# Reading the interface between a minibinder and a SUKH protein

The starting design is a helical minibinder of 78 residues that rests mostly against the loops of its target, a bacterial SUKH superfamily protein. All structures and binding effects here are predictions, and none of these binders has been made or tested.

Target sequence: MPELFDDGDYYTGPPLTDALITRAEEALGVKLPASYLAALRERNGGHLRRSCLPTTFPTTWSHDHFEVHGLLGLGGEWGIDSEFGSRYMIPEWDYPDVGVVICSTPSAGHDTVMLDYSDCGPKGEPAVVYVDEDRVPRRVADDFAEFLDRLRPCDEYDEDDEDDEGEGDGEP

Starting binder: MSRYVTKKDIYYNLMGRAMAALLGDEEAASLPPEQVRARFNALSFRQRRAVLRRLGRTHEWLMRTGRWRAYRRELEAQ

In silico complex, binder last:
Amino acid sequence: MPELFDDGDYYTGPPLTDALITRAEEALGVKLPASYLAALRERNGGHLRRSCLPTTFPTTWSHDHFEVHGLLGLGGEWGIDSEFGSRYMIPEWDYPDVGVVICSTPSAGHDTVMLDYSDCGPKGEPAVVYVDEDRVPRRVADDFAEFLDRLRPCDEYDEDDEDDEGEGDGEP
Amino acid sequence: MSRYVTKKDIYYNLMGRAMAALLGDEEAASLPPEQVRARFNALSFRQRRAVLRRLGRTHEWLMRTGRWRAYRRELEAQ
Repeated sequence: MPELFDDGDYYTGPPLTDALITRAEEALGVKLPASYLAALRERNGGHLRRSCLPTTFPTTWSHDHFEVHGLLGLGGEWGIDSEFGSRYMIPEWDYPDVGVVICSTPSAGHDTVMLDYSDCGPKGEPAVVYVDEDRVPRRVADDFAEFLDRLRPCDEYDEDDEDDEGEGDGEP
Repeated sequence: MSRYVTKKDIYYNLMGRAMAALLGDEEAASLPPEQVRARFNALSFRQRRAVLRRLGRTHEWLMRTGRWRAYRRELEAQ
């Protein structure tokens, strides 16, 4: 079974504890999905090996998919409950206030992925939605476990030689 | 002199730099966020993907290495 996270340590917080979970749920005012927490017990945030999701609607990325970077964990500098986490990102990027931002994206915030509690209430099982430039949440999975199952390797969606091949461009 | 620079400001500056590097749009690297966004939204999907992937790698590197704080200071000094 392929690992959910790659070998990098991007967005990885301290080992997950019940205290960390309680603190995050209190700060965000929600019950977090068991499947999300199970993923975070493996690694508390990190870069996803499968990071593209097929869609039936066009996105900023293409006619048929979007891309994420990593799954945000709890605590630390970049967790969903942290200073730069979901509660910061929602007003900063004018996302709909439907729940919790759970992914980092290569767009750095132009689009995002959220847990959506609007239909189930804060203690229910949230759907997963994609939020694009129009800020209209579009359901991409009925729950977080399904979202993870639907992720695919991004190399299925592009040709390497088009993308930027280590050309001589420097860092930004 | 200095101004408050948000993470969104950093993001759009990085996007403009990616557009300059990949598409030759040198002006984009110095435009304010709204103008960078407008130019990005005029790109084809292929161009958008190239720009976003480069931006994501750079942003991730800045975050992982802590260099985003120095980058923010540079923008604040402009």

The binder's helix 1 lies against target Y88, E92, W93 and the loop around H110. Helix 3 reaches target E133, while helix 4 runs from the target's W61 loop toward its Y10 and W78. Each round makes one or more swaps in the baseline, the best design so far.

## Helix 4 and its surroundings

Problem 1: Binder R48, on helix 4, only grazes target T60. What does R48N do?

Solution: The swap is predicted to destabilize the complex, and no reliable pose emerges. So faint a contact hardly explains this, though asparagine's poor fit in helices may contribute.

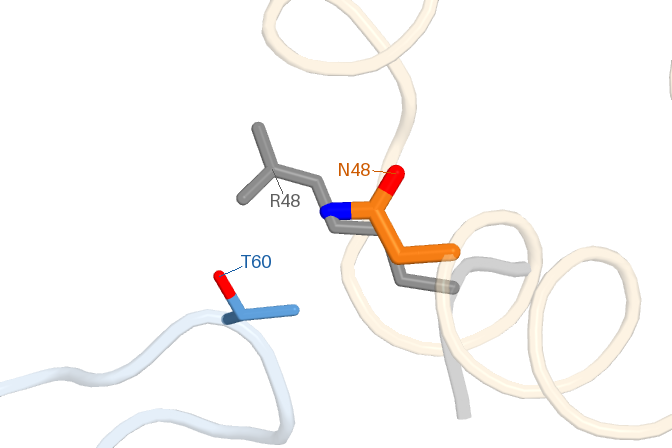
R48N near target T60, with the old side chain in gray, the new one in orange and the target in blue. Each close-up shows one of several predicted models, with close polar atoms joined by dashes; the description keeps to bonds found in a majority of the models.

Problem 2: Binder F40 leans on target H110, R48 brushes target T60, and R53 forms salt bridges with target E67 and D158. How do F40V, R48Q and R53Y fare together?

Solution: They are far inferior by the score, leaving the binder's placement uncertain. Tyrosine cannot replace arginine's charge pairing, but any of the three swaps could be responsible.

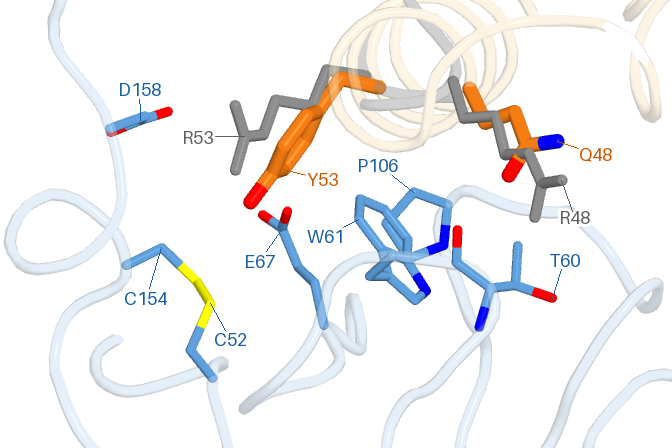
R53Y and R48Q, laid onto the baseline pose, with target T60, W61, E67 and D158.

Problem 3: Binder F45 covers the target loop from T60 through H63. What happens with F45L?

Solution: The variant is inferior by the score and has no dependable pose. Leucine is still hydrophobic, so this loop probably prefers the broad, flat face of a ring.

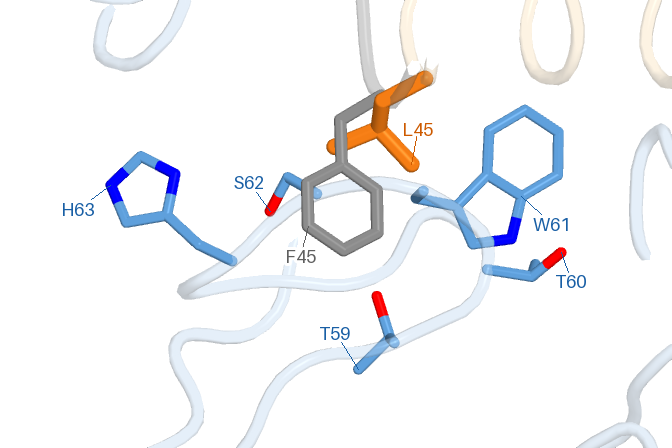
F45L beside target T60, W61, S62 and H63.

Problem 4: Binder R46 pairs with target E162, L52 sits against target W61 and S107, and G56 skims target H69 and P106. What comes of R46H, L52F and G56M?

Solution: The set is predicted to destabilize the complex greatly. With no trustworthy pose to inspect, a lost salt bridge and crowding by larger side chains are both plausible causes.

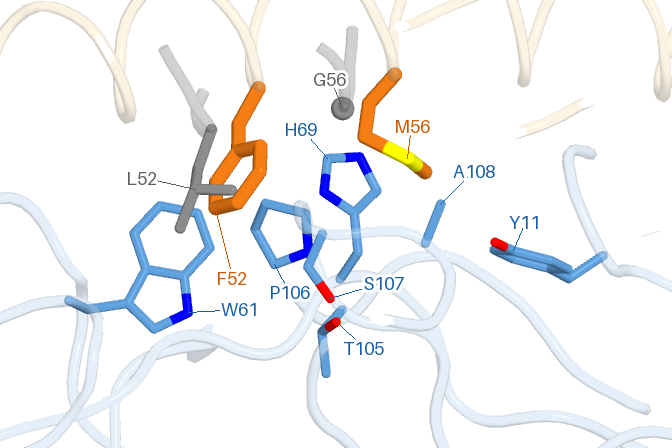
L52F and G56M among target W61, H69, P106 and S107.

Problem 5: Binder F45 lies on the target's W61 loop, while binder R54 and W68 make no lasting target contact. How does the design respond to F45P, R54E and W68H?

Solution: By the score it is far inferior, and its position is unresolved. Proline removes the ring that round 3 suggests is useful, although its effect is not isolated here.

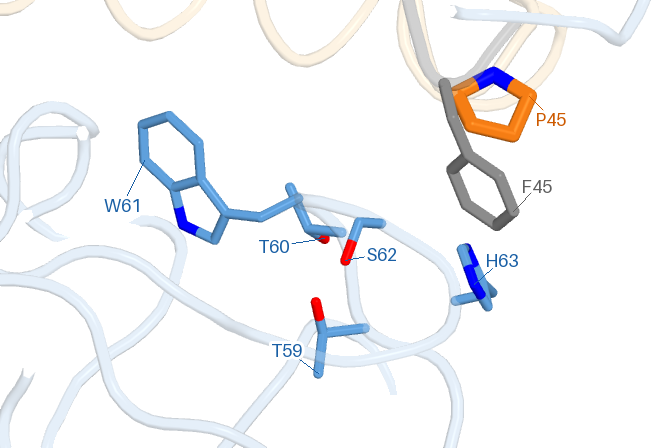
F45P next to the target loop from T59 to H63.

Problem 6: Binder G56 has no side chain and only just reaches target H69 and P106. Does G56S matter?

Solution: The two designs are about level by the score, so glycine stays. Serine hydrogen bonds to target H69 and rests on P106. There seems to be room for a small side chain, but a new hydrogen bond may only repay the cost of displacing water.

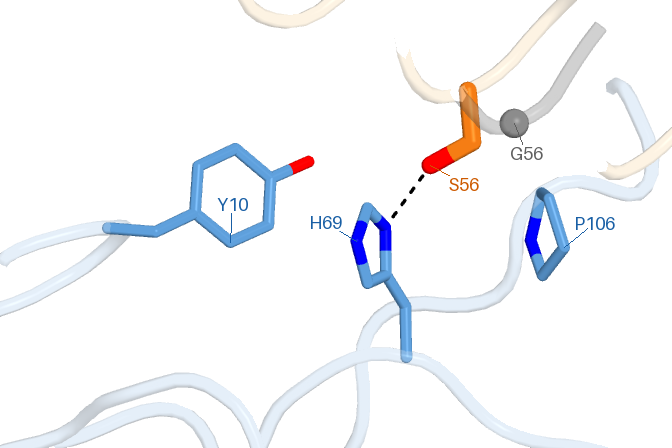
G56S with target Y10, H69 and P106.

Problem 7: Binder R37, on helix 3, forms a salt bridge with target E133. Binder R48 grazes target T60, and E60 lies against target Y10 and H69. What follows from R37N, R48L and E60Q?

Solution: A large destabilization of the complex is predicted, with no convincing pose. Losing the charge opposite target E133 is a reasonable suspect, but the swaps cannot be judged separately.

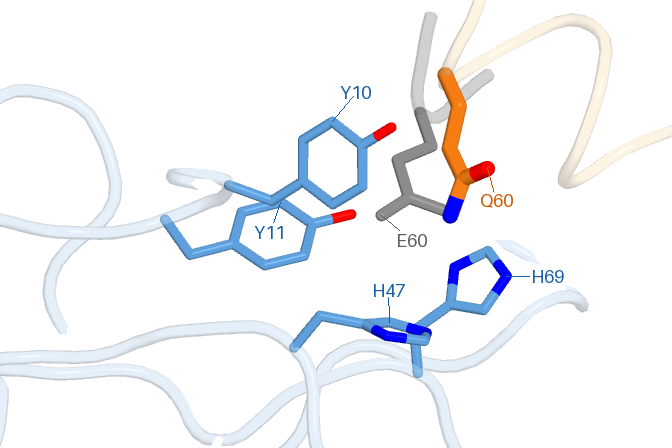
E60Q, laid onto the baseline pose, near target Y10 and H69.

Problem 8: Binder R49 lies against target W61 and hydrogen bonds to its backbone. How does R49K compare?

Solution: Predicted stability is essentially unchanged, and the baseline keeps arginine. Lysine still touches target W61, hydrogen bonds to H65 and forms a salt bridge with D161. Either long, positive side chain appears to suit this spot.

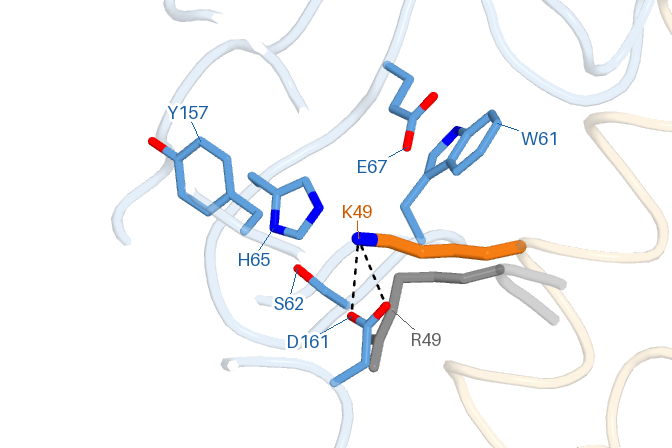
R49K among target W61, H65 and D161.

## Around the rim of the interface

Problem 9: Binder L22, on helix 1, has no persistent contact with the target. What is the effect of L22S?

Solution: The score hardly moves, and the swap is not kept. Serine makes no regular contact either, which probably explains the indifference.

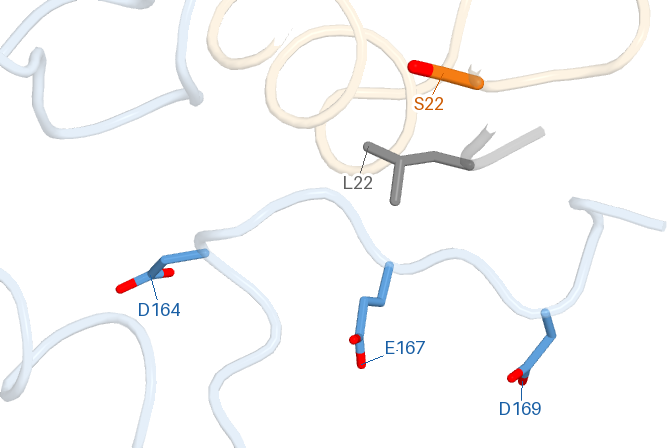
L22S, shown with target D164, E167 and D169.

Problem 10: Binder R49 holds target W61, R54 has no regular partner, and L55 lightly meets target P106 and S107. Where do R49V, R54M and L55K leave the design?

Solution: It comes out far inferior by the score and cannot be placed reliably. Valine lacks the reach and charge shared by arginine and lysine, which may matter, though the other swaps could contribute.

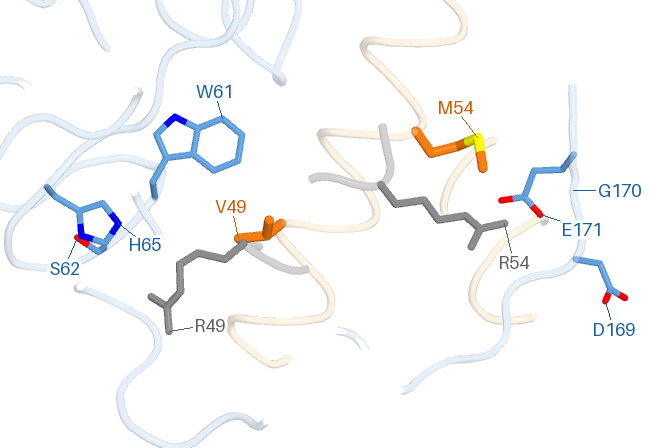
R49V and R54M, with target W61, S62, H65 and D169.

Problem 11: Binder A29 on helix 2 and W68 on helix 5 make no lasting target contact, and R48 brushes target T60. What do A29P, R48K and W68H do?

Solution: Together they are predicted to destabilize the complex. The binder shifts, with K48 still grazing target T60, H68 and M63 meeting target F84, and P29 staying clear. These added contacts do not explain the loss.

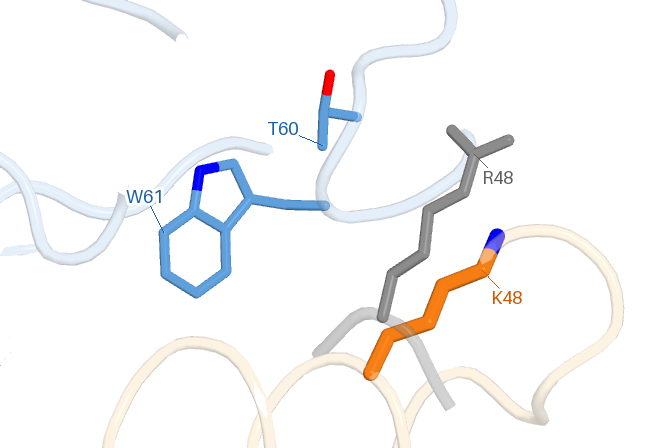
R48K beside target T60 and W61.

Problem 12: Binder R64, on helix 4, rests against target Y10. What changes with R64L?

Solution: The result is roughly a tie by the score, so the starting design remains the baseline. Leucine touches both target Y10 and W78, suggesting that a nonpolar chain serves these rings about as well as arginine does.

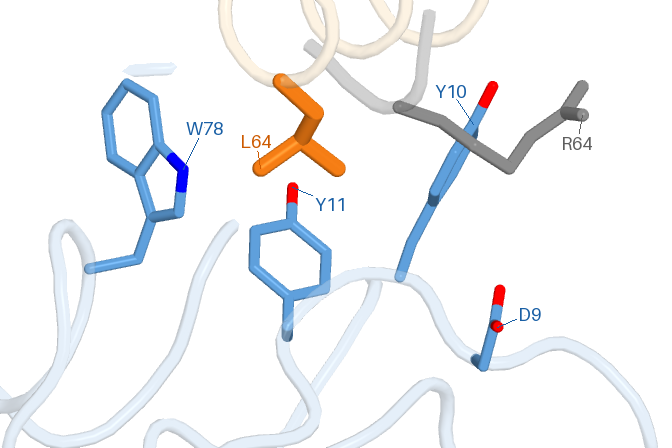
R64L near target Y10 and W78.

## The target's H110 loop

Problem 13: Binder Y11, on helix 1, contacts target W93, S107, A108 and H110, and hydrogen bonds to the S107 backbone. How does Y11M fare?

Solution: It is predicted to stabilize the complex greatly and becomes the baseline. Methionine settles against target A108 and H110, while binder Y12 gains a hydrogen bond to target H110 and binder K7 a backbone hydrogen bond to target E92. A flexible side chain may let helix 1 seat better than the rigid ring allows, outweighing tyrosine's lost hydrogen bond.

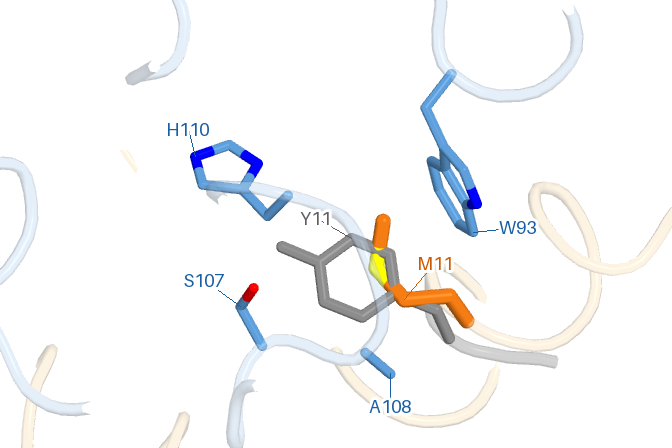
Binder Y11M among target W93, S107, A108 and H110.

Problem 14: One turn along the helix, binder M15 makes only glancing contact with target H110. What does M15Q do?

Solution: The variant is far inferior to the new baseline by the score. Glutamine grazes the same histidine, but binder K7 leaves target F84 and Y88, and binder K8 loses its backbone hydrogen bond to target E92 and nears the like-charged target R135. A nonpolar residue here may help position the whole helix.

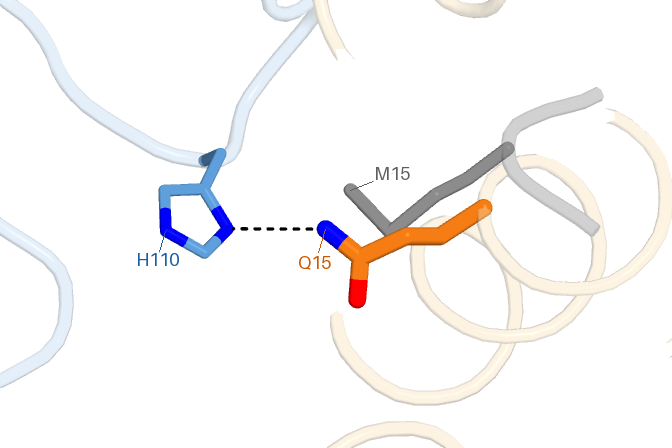
M15Q next to target H110.

## The target's tryptophans, W61 and W93

Problem 15: In this baseline, binder R49 touches target W61, hydrogen bonds to its backbone and pairs with target D161. What about R49W?

Solution: The swap is predicted to destabilize the complex severely. Tryptophan still contacts target W61 but makes neither the hydrogen bond nor the salt bridge, and helix 1's contacts rearrange. Given that lysine is tolerated, this site probably needs positive charge and flexible reach as well as packing.

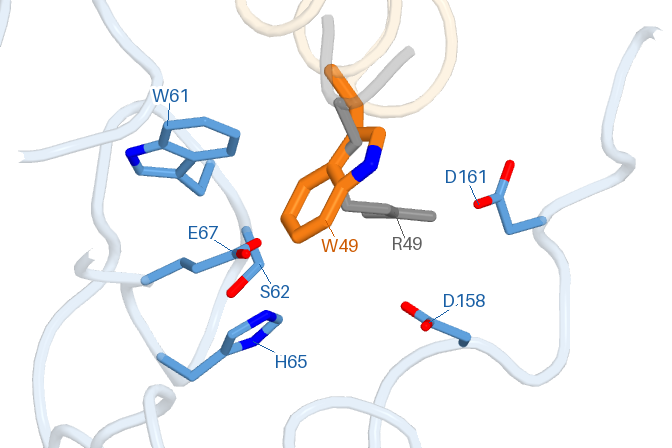
R49W with target W61, H65 and D161.

Problem 16: Binder K7 lies on target F84 and Y88 and makes a backbone hydrogen bond to target E92. Binder L55 touches target S107, and W68 has no regular partner. What results from K7L, L55A and W68H?

Solution: The combination is far superior by the score and is carried forward. In a shifted pose, binder L7 nestles against target Y88, E92 and W93 and keeps the backbone bond, A55 stands clear, and H68 skims target F84 and Y88. Binder Y4 gains a hydrogen bond to target E92, and binder K8 now bonds to that residue backbone to backbone. Leucine plausibly suits the aromatic patch, but no single swap can take the credit, and W68H also appears in two inferior variants.

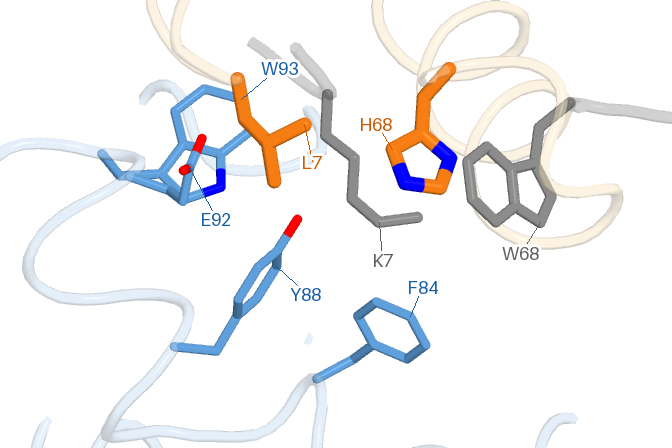
K7L and W68H with target F84, Y88, E92 and W93.

## What this target wants from a binder

The best design in the series carries K7L, Y11M, L55A and W68H. It is far superior to the start by the score, and its interface is predicted with confidence.

Final binder: MSRYVTLKDIMYNLMGRAMAALLGDEEAASLPPEQVRARFNALSFRQRRAVLRRAGRTHEWLMRTGRHRAYRRELEAQ

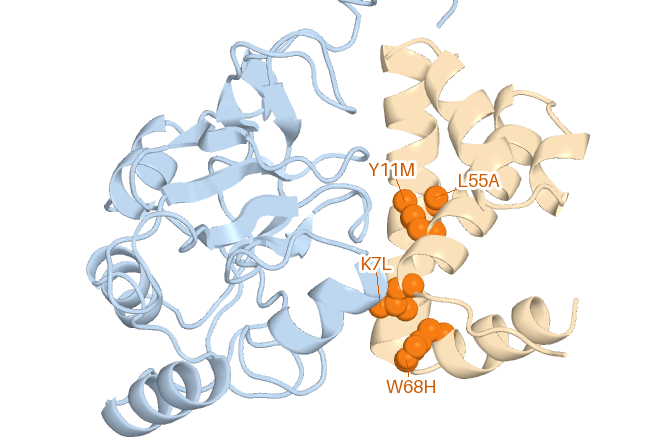
The whole final complex, with the target in pale blue, the binder in pale orange and the side chains that differ from the start as orange spheres.

On binder helix 1, the predictions favor nonpolar side chains facing target Y88, W93 and H110: methionine over tyrosine at 11, methionine over glutamine at 15 and, as part of a combination, leucine at 7. Hydrogen bonds from binder Y4 and the backbone at 7 and 8 hold target E92, while binder Y12, R37 and N41 surround target E133.

On helix 4, they favor an aromatic ring at 45 against the target's W61 loop and a long, positive side chain at 49. Binder R46 and R53, like R37, pair with target acids and seem worth keeping, although they are only ever swapped in groups. Arginine also remains the safest choice at 48, despite its faint contact.

Binder positions 22, 56 and 64 accept serine, serine and leucine respectively, without predicted gain. The changes to avoid are removing the ring at 45, removing the charge at 49, and placing glutamine at 15 or asparagine at 48. Extra contacts alone are a poor guide, since they also turn up in variants predicted to bind no better, or worse.